How does a small protein hold on to a helical surface where oily side chains lie among charged ones? It has to shield the hydrophobic groups from water while leaving the charges either solvated or paired. That is the problem posed by this site on a hemerythrin-like domain-containing protein from Candidatus Pelagibacteraceae.

Target sequence: MTTILEFMSVDHDRLDNKIRMYSIEKLVDIEQAESIFLSFKDELERHIIWEEDILFPVFEKKTGIKDGGPTSVMRMEHNQIKNHLQEIKRKLHTKKIQGPCKEEVALFKVLESHNQKEENILYPGIDNLTNEQEKEQMIKQMSLNK

Starting minibinder, 71 residues: MTVEEMIRILEKTDPEDSLLADAFFVALFDKAMETGSSKDKEDARKLGRFIMKRFPDPFLKERIRKRLAKL

Co-folded model of the target and the binder:
Amino acid sequence: MTTILEFMSVDHDRLDNKIRMYSIEKLVDIEQAESIFLSFKDELERHIIWEEDILFPVFEKKTGIKDGGPTSVMRMEHNQIKNHLQEIKRKLHTKKIQGPCKEEVALFKVLESHNQKEENILYPGIDNLTNEQEKEQMIKQMSLNK
Amino acid sequence: MTVEEMIRILEKTDPEDSLLADAFFVALFDKAMETGSSKDKEDARKLGRFIMKRFPDPFLKERIRKRLAKL
Repeated sequence: MTTILEFMSVDHDRLDNKIRMYSIEKLVDIEQAESIFLSFKDELERHIIWEEDILFPVFEKKTGIKDGGPTSVMRMEHNQIKNHLQEIKRKLHTKKIQGPCKEEVALFKVLESHNQKEENILYPGIDNLTNEQEKEQMIKQMSLNK
Repeated sequence: MTVEEMIRILEKTDPEDSLLADAFFVALFDKAMETGSSKDKEDARKLGRFIMKRFPDPFLKERIRKRLAKL
């Protein structure tokens, strides 16, 4: 049986590899780097939709905790992540990325901490609150929602 | 790209910008795990030590420590 932690961690690893590819490709081919970043942004935002539309509501309903709880913190961090992604996209499109970009540094820092909290706390919490059938249903919905 | 070239690039990188260092280390670690060679393992260890000295990011340091333990 696949757990929520296992399913989501595989996707975190895939996204981590894509942003790493972006950082290396920036040294060689900025147009290819932009293409990789746009794919990363789209796929990360889809990952966020899985969380906000499928996973977080299950946690919130089963615990009764929504405002001031861990999913509220994650939603706030999702807004920060989306803002950084949009600014990096704009700078790539207008060719204004020259060397270190503070939005990339900020994105990487918030994303590292964010993903760690999900993998260590939130995803295991959702796994503990759900049975096998519920997990299978959530994973099916995420797999169909590309 | 050689470990020496990676280090030269990282010496010119802002220590607060951990992403490229992370990417270079993963590339050398993956190669060492694929080949199993003593040279590739030593290259990964050399880069890992350099990054941990220069880059303050605690998440990067922890990921490097965990990977080096597997070599």

Each step makes a mutation in the binder and compares it with the parent, the best design so far. Every structure and every effect on binding described here is a computational estimate, not a measurement.

## Step 1: L20F

How does L20F alter the way the binder recognises the target? Predicted recognition worsens sharply. In the parent, L20 on helix 2 rests against the target's S23, I24 and L27, whereas the variant has no reliable placement. Phenylalanine is also hydrophobic, so its broad, rigid ring is the likely problem. The starting design remains the parent.

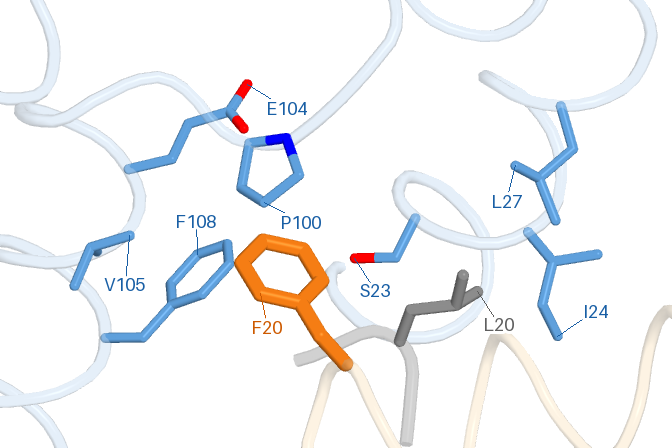
L20F beside target S23, I24, L27 and F108, with the old side chain gray, the new one orange and target residues blue. In every panel, a dashed line is a polar contact in that particular model; the text counts only contacts that most of the models share.

## Step 2: E16Y

How is binding affected by E16Y? Very negatively, according to the prediction. The binder's loop residue E16 forms a salt bridge with target K109. Tyrosine replaces that charge with a neutral ring, which may be why no dependable complex emerges. E16 stays.

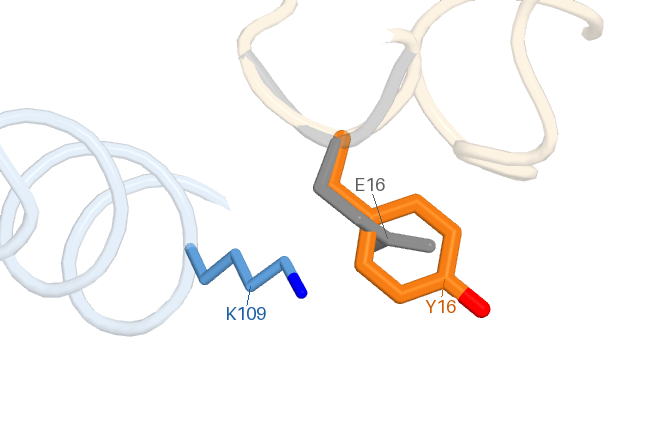
E16Y laid onto the parent's pose, with target K109.

## Step 3: E16D

What is the binding consequence of E16D? Greatly reduced binding is predicted, with the binder's position uncertain. Aspartate keeps the negative charge but is one carbon shorter, so it may reach target K109 poorly or reshape the loop. The parent is kept.

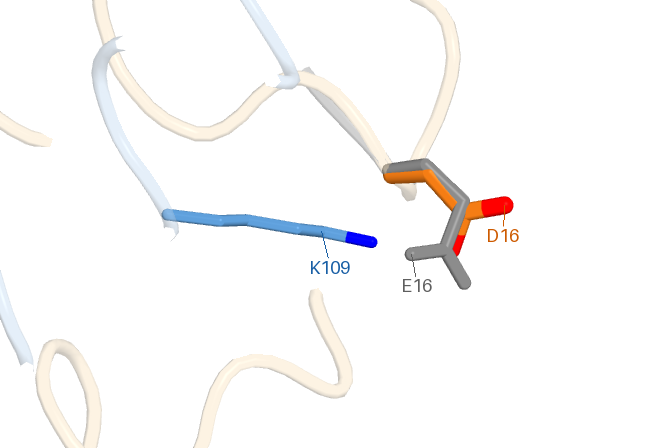
E16D and target K109, overlaid on the parent's pose.

## Step 4: E16R

Is E16R a gain-of-affinity mutation? No, it cuts predicted affinity steeply. Arginine puts a positive charge where glutamate pairs with target K109. Repulsion is a reasonable inference, although the variant's own contacts are unresolved. The mutation is dropped.

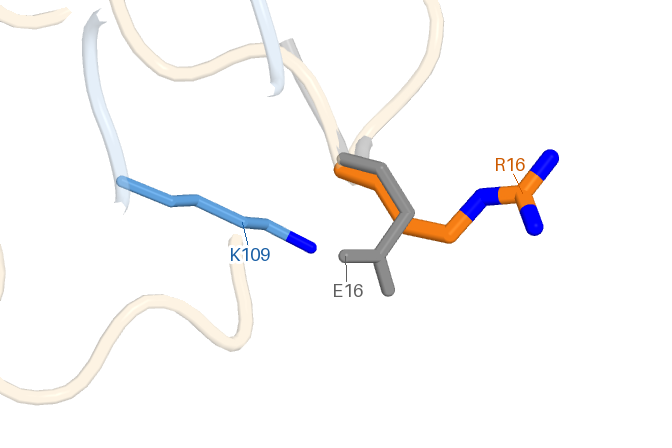
E16R placed in the parent's pose near target K109.

## Step 5: L19G

If L19G were made, would the binder lose grip on the target? Yes, its grip is expected to loosen greatly. L19 on helix 2 nestles against the target's I19, S23 and F108. Glycine removes that side chain and tends to destabilise helices, and either effect could explain the lack of a settled binding mode. L19 is retained.

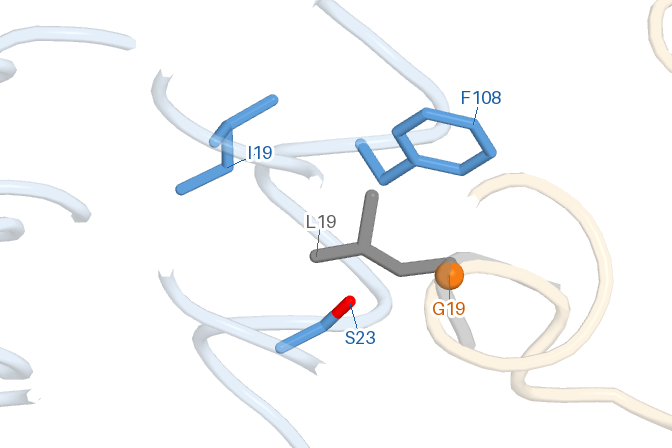
L19G on the parent's pose, with target I19, S23 and F108.

## Step 6: F59M

In which direction does F59M shift affinity? Downward, and the predicted drop is large. F59 on binder helix 4 lies across the target's E112, S113 and Q116, while the methionine variant cannot be placed with confidence. A flat ring may cover the carbon portions of these polar residues better than a flexible chain. F59 stays.

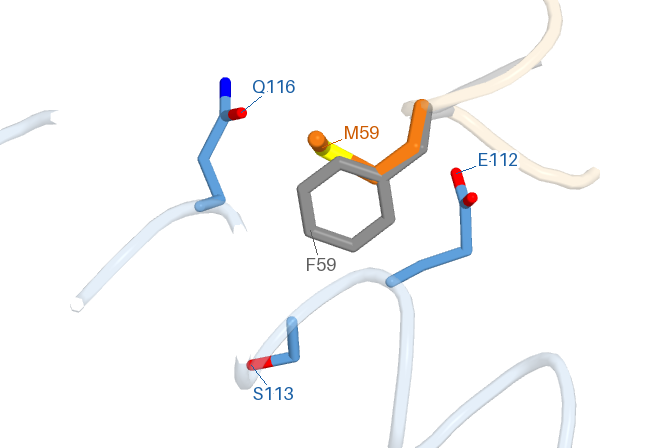
F59M on the parent's pose, with target E112, S113 and Q116.

## Step 7: L19T

How does L19T alter recognition of the target? Modelled recognition becomes far worse, with no clear docking arrangement. Threonine is shorter, more polar and less suited to a helix than leucine, so it probably cannot reproduce the packing against target I19, S23 and F108. The parent is unchanged.

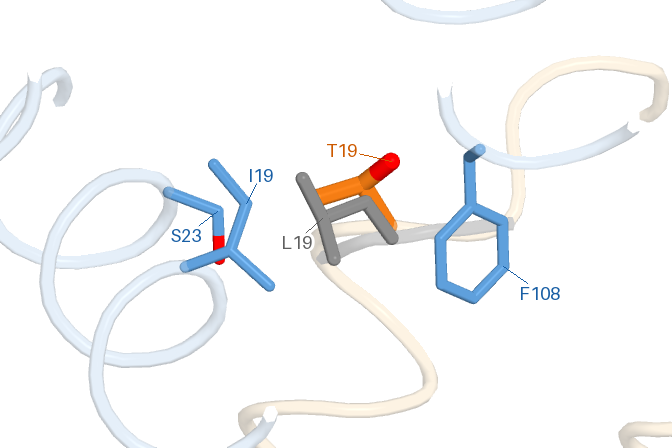
L19T overlaid on the parent's pose beside target I19, S23 and F108.

## Step 8: A23L

How is binding affected by A23L? Predicted binding suffers badly. The methyl group of A23, on binder helix 2, sits against target R20 and I24. The variant gives no trustworthy contacts, but leucine plausibly needs more room than this spot offers. A23 is kept.

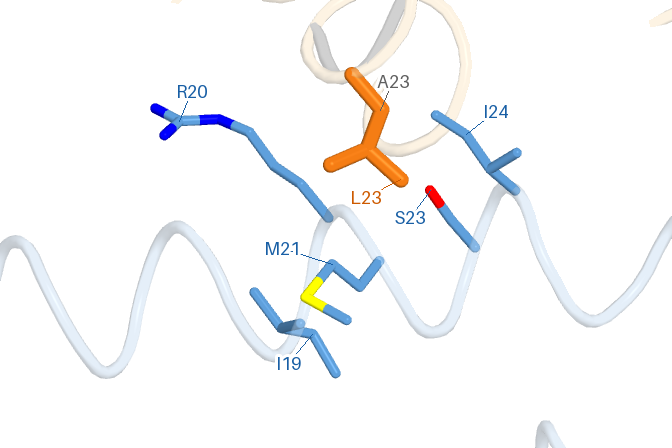
A23L in the parent's pose, among target I19, R20, M21, S23 and I24.

## Step 9: A23G

What does A23G mean for binding? Much weaker computed binding, and an ill-defined complex. Glycine gives up the methyl that touches target R20 and I24 and makes the helix more flexible. Together with the leucine result, this suggests a need for a small, helix-friendly side chain. Alanine stays.

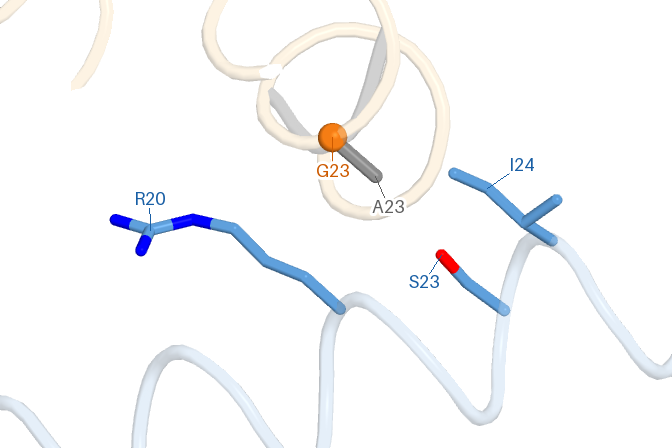
A23G laid onto the parent's pose, with target R20, S23 and I24.

## Step 10: L20V

Is L20V a gain-of-affinity mutation? No, predicted affinity falls a long way, and no convincing pose remains. Valine is shorter than leucine and branches next to the backbone, so it may fail to span target S23, I24 and L27. The parent carries on.

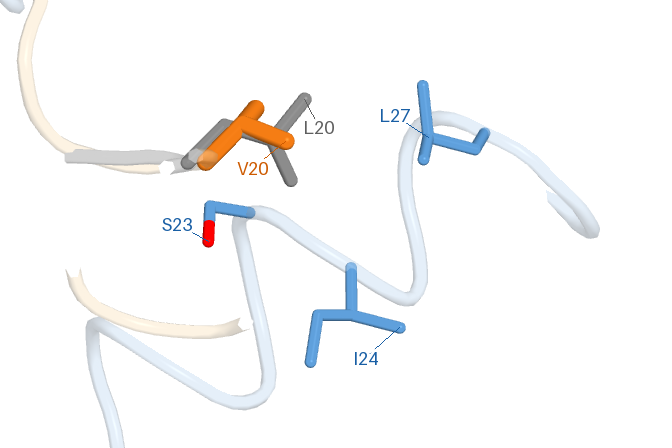
L20V on the parent's pose, facing target S23, I24 and L27.

## Step 11: E16Q

Would an E16Q variant lose grip on the target? Yes, its modelled grip loosens severely, leaving its placement in doubt. Glutamine has nearly the shape of glutamate but cannot form a salt bridge with target K109. Alongside E16D, this suggests that both charge and length matter. E16 is retained.

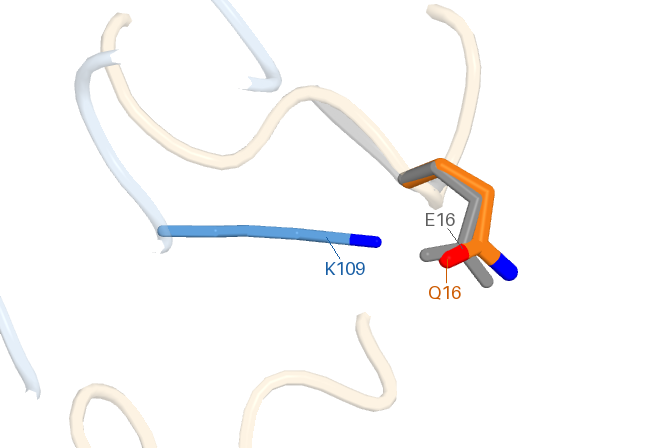
E16Q superimposed on the parent's pose, with target K109.

## Step 12: L20H

Which way does L20H move affinity? Steeply downward, in the prediction. Histidine brings a polar ring to where leucine meets target S23, I24 and L27. Its own contacts are uncertain, but both shape and polarity probably suit this largely oily patch poorly. The mutation is set aside.

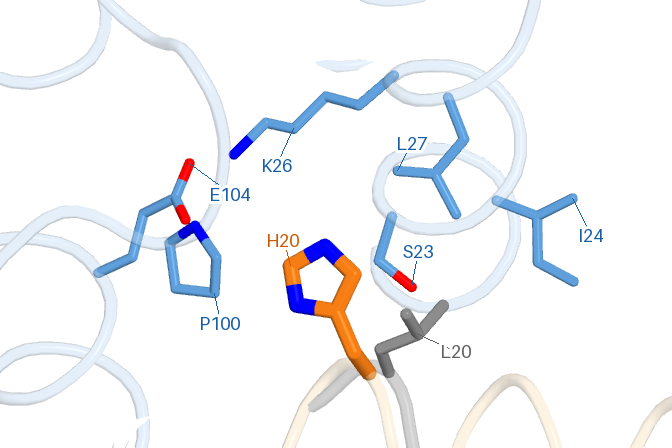
L20H with target S23, I24, K26, L27, P100 and E104.

## Step 13: L20I

How does L20I change the way the target is recognised? Predicted recognition deteriorates greatly, and leucine's contacts with target S23, I24 and L27 have no reliable replacement. Isoleucine matches leucine in size and oiliness but branches differently, which points to a requirement for shape. L20 stays.

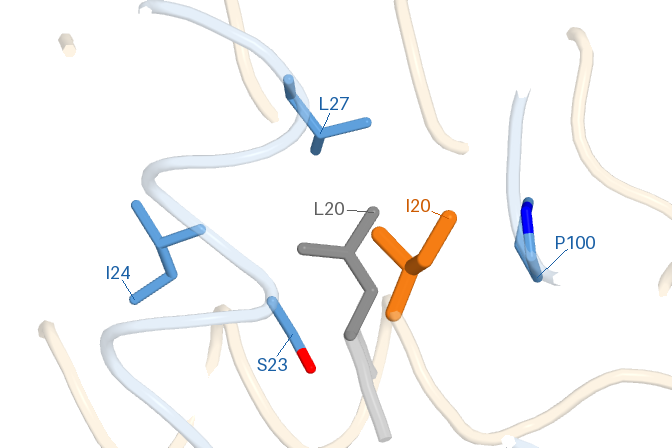
L20I with target S23, I24, L27 and P100.

## Step 14: V26A

How does binding respond to V26A? The computed response is strongly negative. V26 on binder helix 2 leans on target R20, whose long side chain offers a packing surface as well as a charge. Alanine may be too short to reach it, though the variant's position is unresolved. V26 is kept.

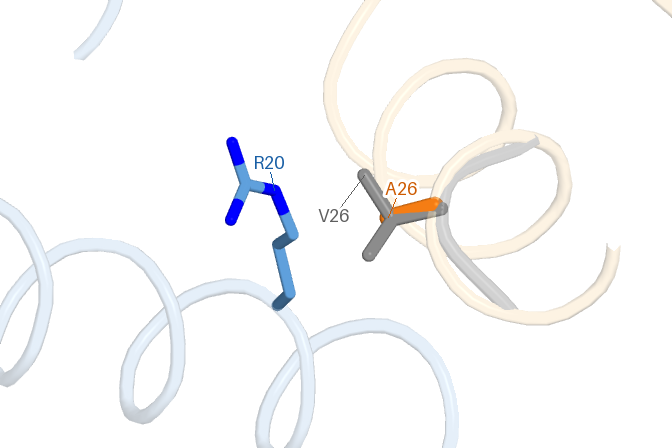
V26A laid onto the parent's pose, with target R20.

## Step 15: E16V

What is the consequence of E16V for binding? Heavily reduced predicted binding, with no well-defined arrangement. Valine cannot pair with target K109. Like the other replacements here, it lacks glutamate's combination of reach and negative charge, a plausible common cause. The parent stands.

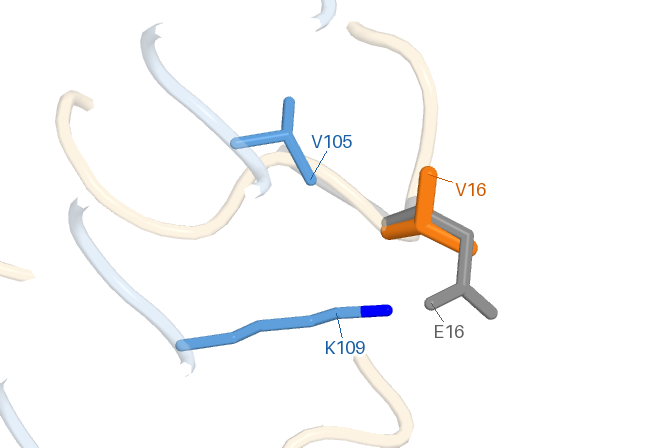
E16V in the parent's pose, near target V105 and K109.

## Step 16: A23R

Does A23R bring a gain in affinity? No, expected affinity is far lower, and the binder finds no definite position. Arginine probably crowds the space where alanine meets target R20 and I24, and it may also repel that target arginine. The starting design is still the parent.

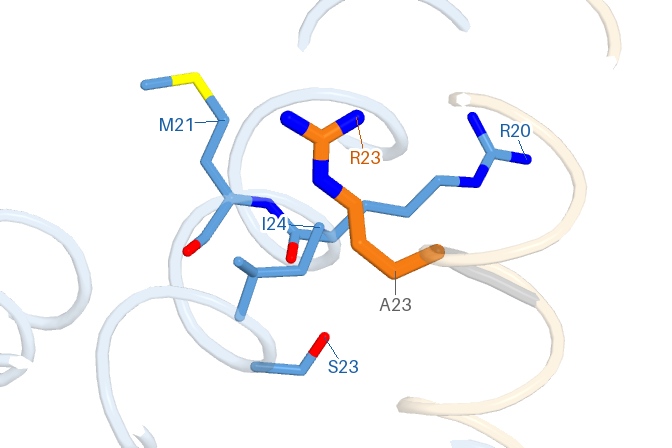
A23R on the parent's pose, with target R20, M21, S23 and I24.

## Step 17: A27Q

If A27Q were made, would the binder lose grip? No, its grip is predicted to tighten. A27 on helix 2 has no consistent contact with the target, and the longer glutamine only grazes target I24. So faint a contact does not readily explain the gain. The A27Q variant becomes the parent.

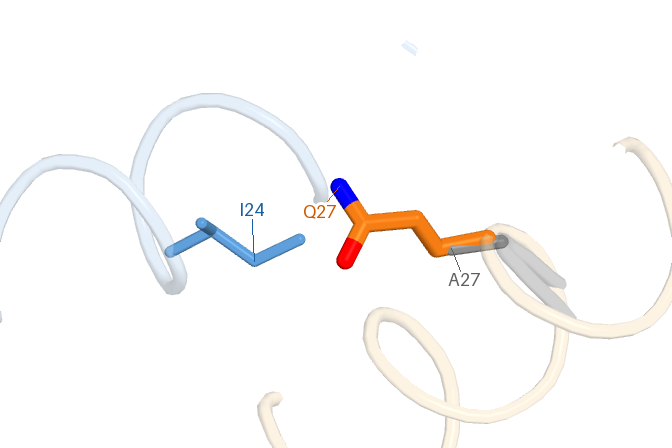
A27Q with target I24.

## Step 18: D57N

In which direction does D57N shift affinity? Upward: predicted affinity rises over that of the A27Q parent. The binder's loop residue D57 sits close to target E112, and both are negatively charged. Asparagine is similar in size but neutral, and it forms a hydrogen bond to E112. Trading repulsion for attraction likely accounts for the gain, even though binder S18 loses its contact with target F108. D57N is carried forward.

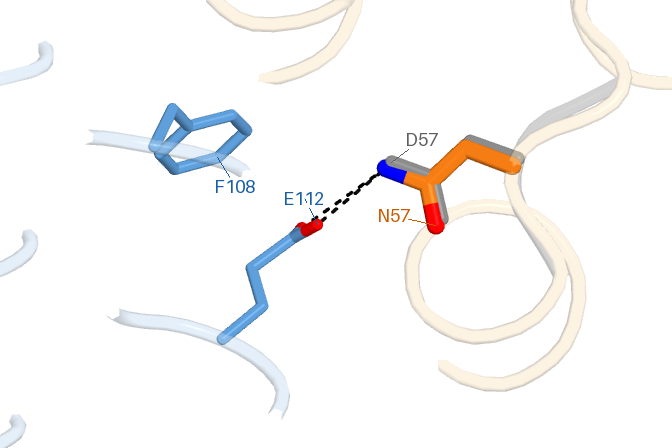
D57N with target F108 and E112.

## The resulting design

Which design comes out best? It is A27Q+D57N, which is predicted to bind far better than the starting design and has a confidently modelled interface.

Final sequence: MTVEEMIRILEKTDPEDSLLADAFFVQLFDKAMETGSSKDKEDARKLGRFIMKRFPNPFLKERIRKRLAKL

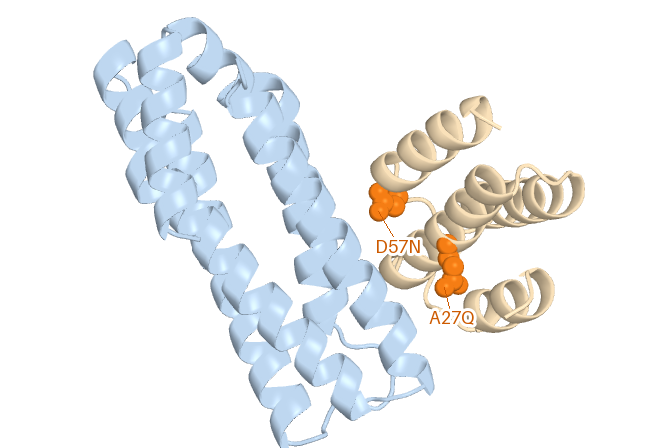
The whole final complex, with the target pale blue, the binder pale orange and the A27Q+D57N side chains as orange spheres.

## What the target wants

What do the predictions favor in a binder? They favor a closely fitted hydrophobic face on helix 2. Binder L19 meets target I19 and F108, while binder L20 and F24 cover target I24 and L27. Small A23 and larger V26 on the binder rest against target R20, which also forms a salt bridge with binder D22. Glutamine is preferred to alanine at binder position 27, for unclear reasons.

Around target E112, they favor the binder's aromatic F59 and a neutral hydrogen-bond partner at position 57, with binder R63 supplying a salt bridge. The roles of binder D22, F24 and R63 rest on modelled contacts alone, since none is mutated. Glutamate outperforms every alternative tried at binder position 16, although its bridge to target K109 is not among the final contacts, so that explanation stays tentative.

What do the predictions disfavor? On the binder, they count against shrinking L19 or V26, giving position 23 either a bulky side chain or none, exchanging the F59 ring for methionine, and placing a negative charge at position 57. They also disfavor treating hydrophobic residues as interchangeable: at binder position 20, even isoleucine is a poor stand-in for leucine.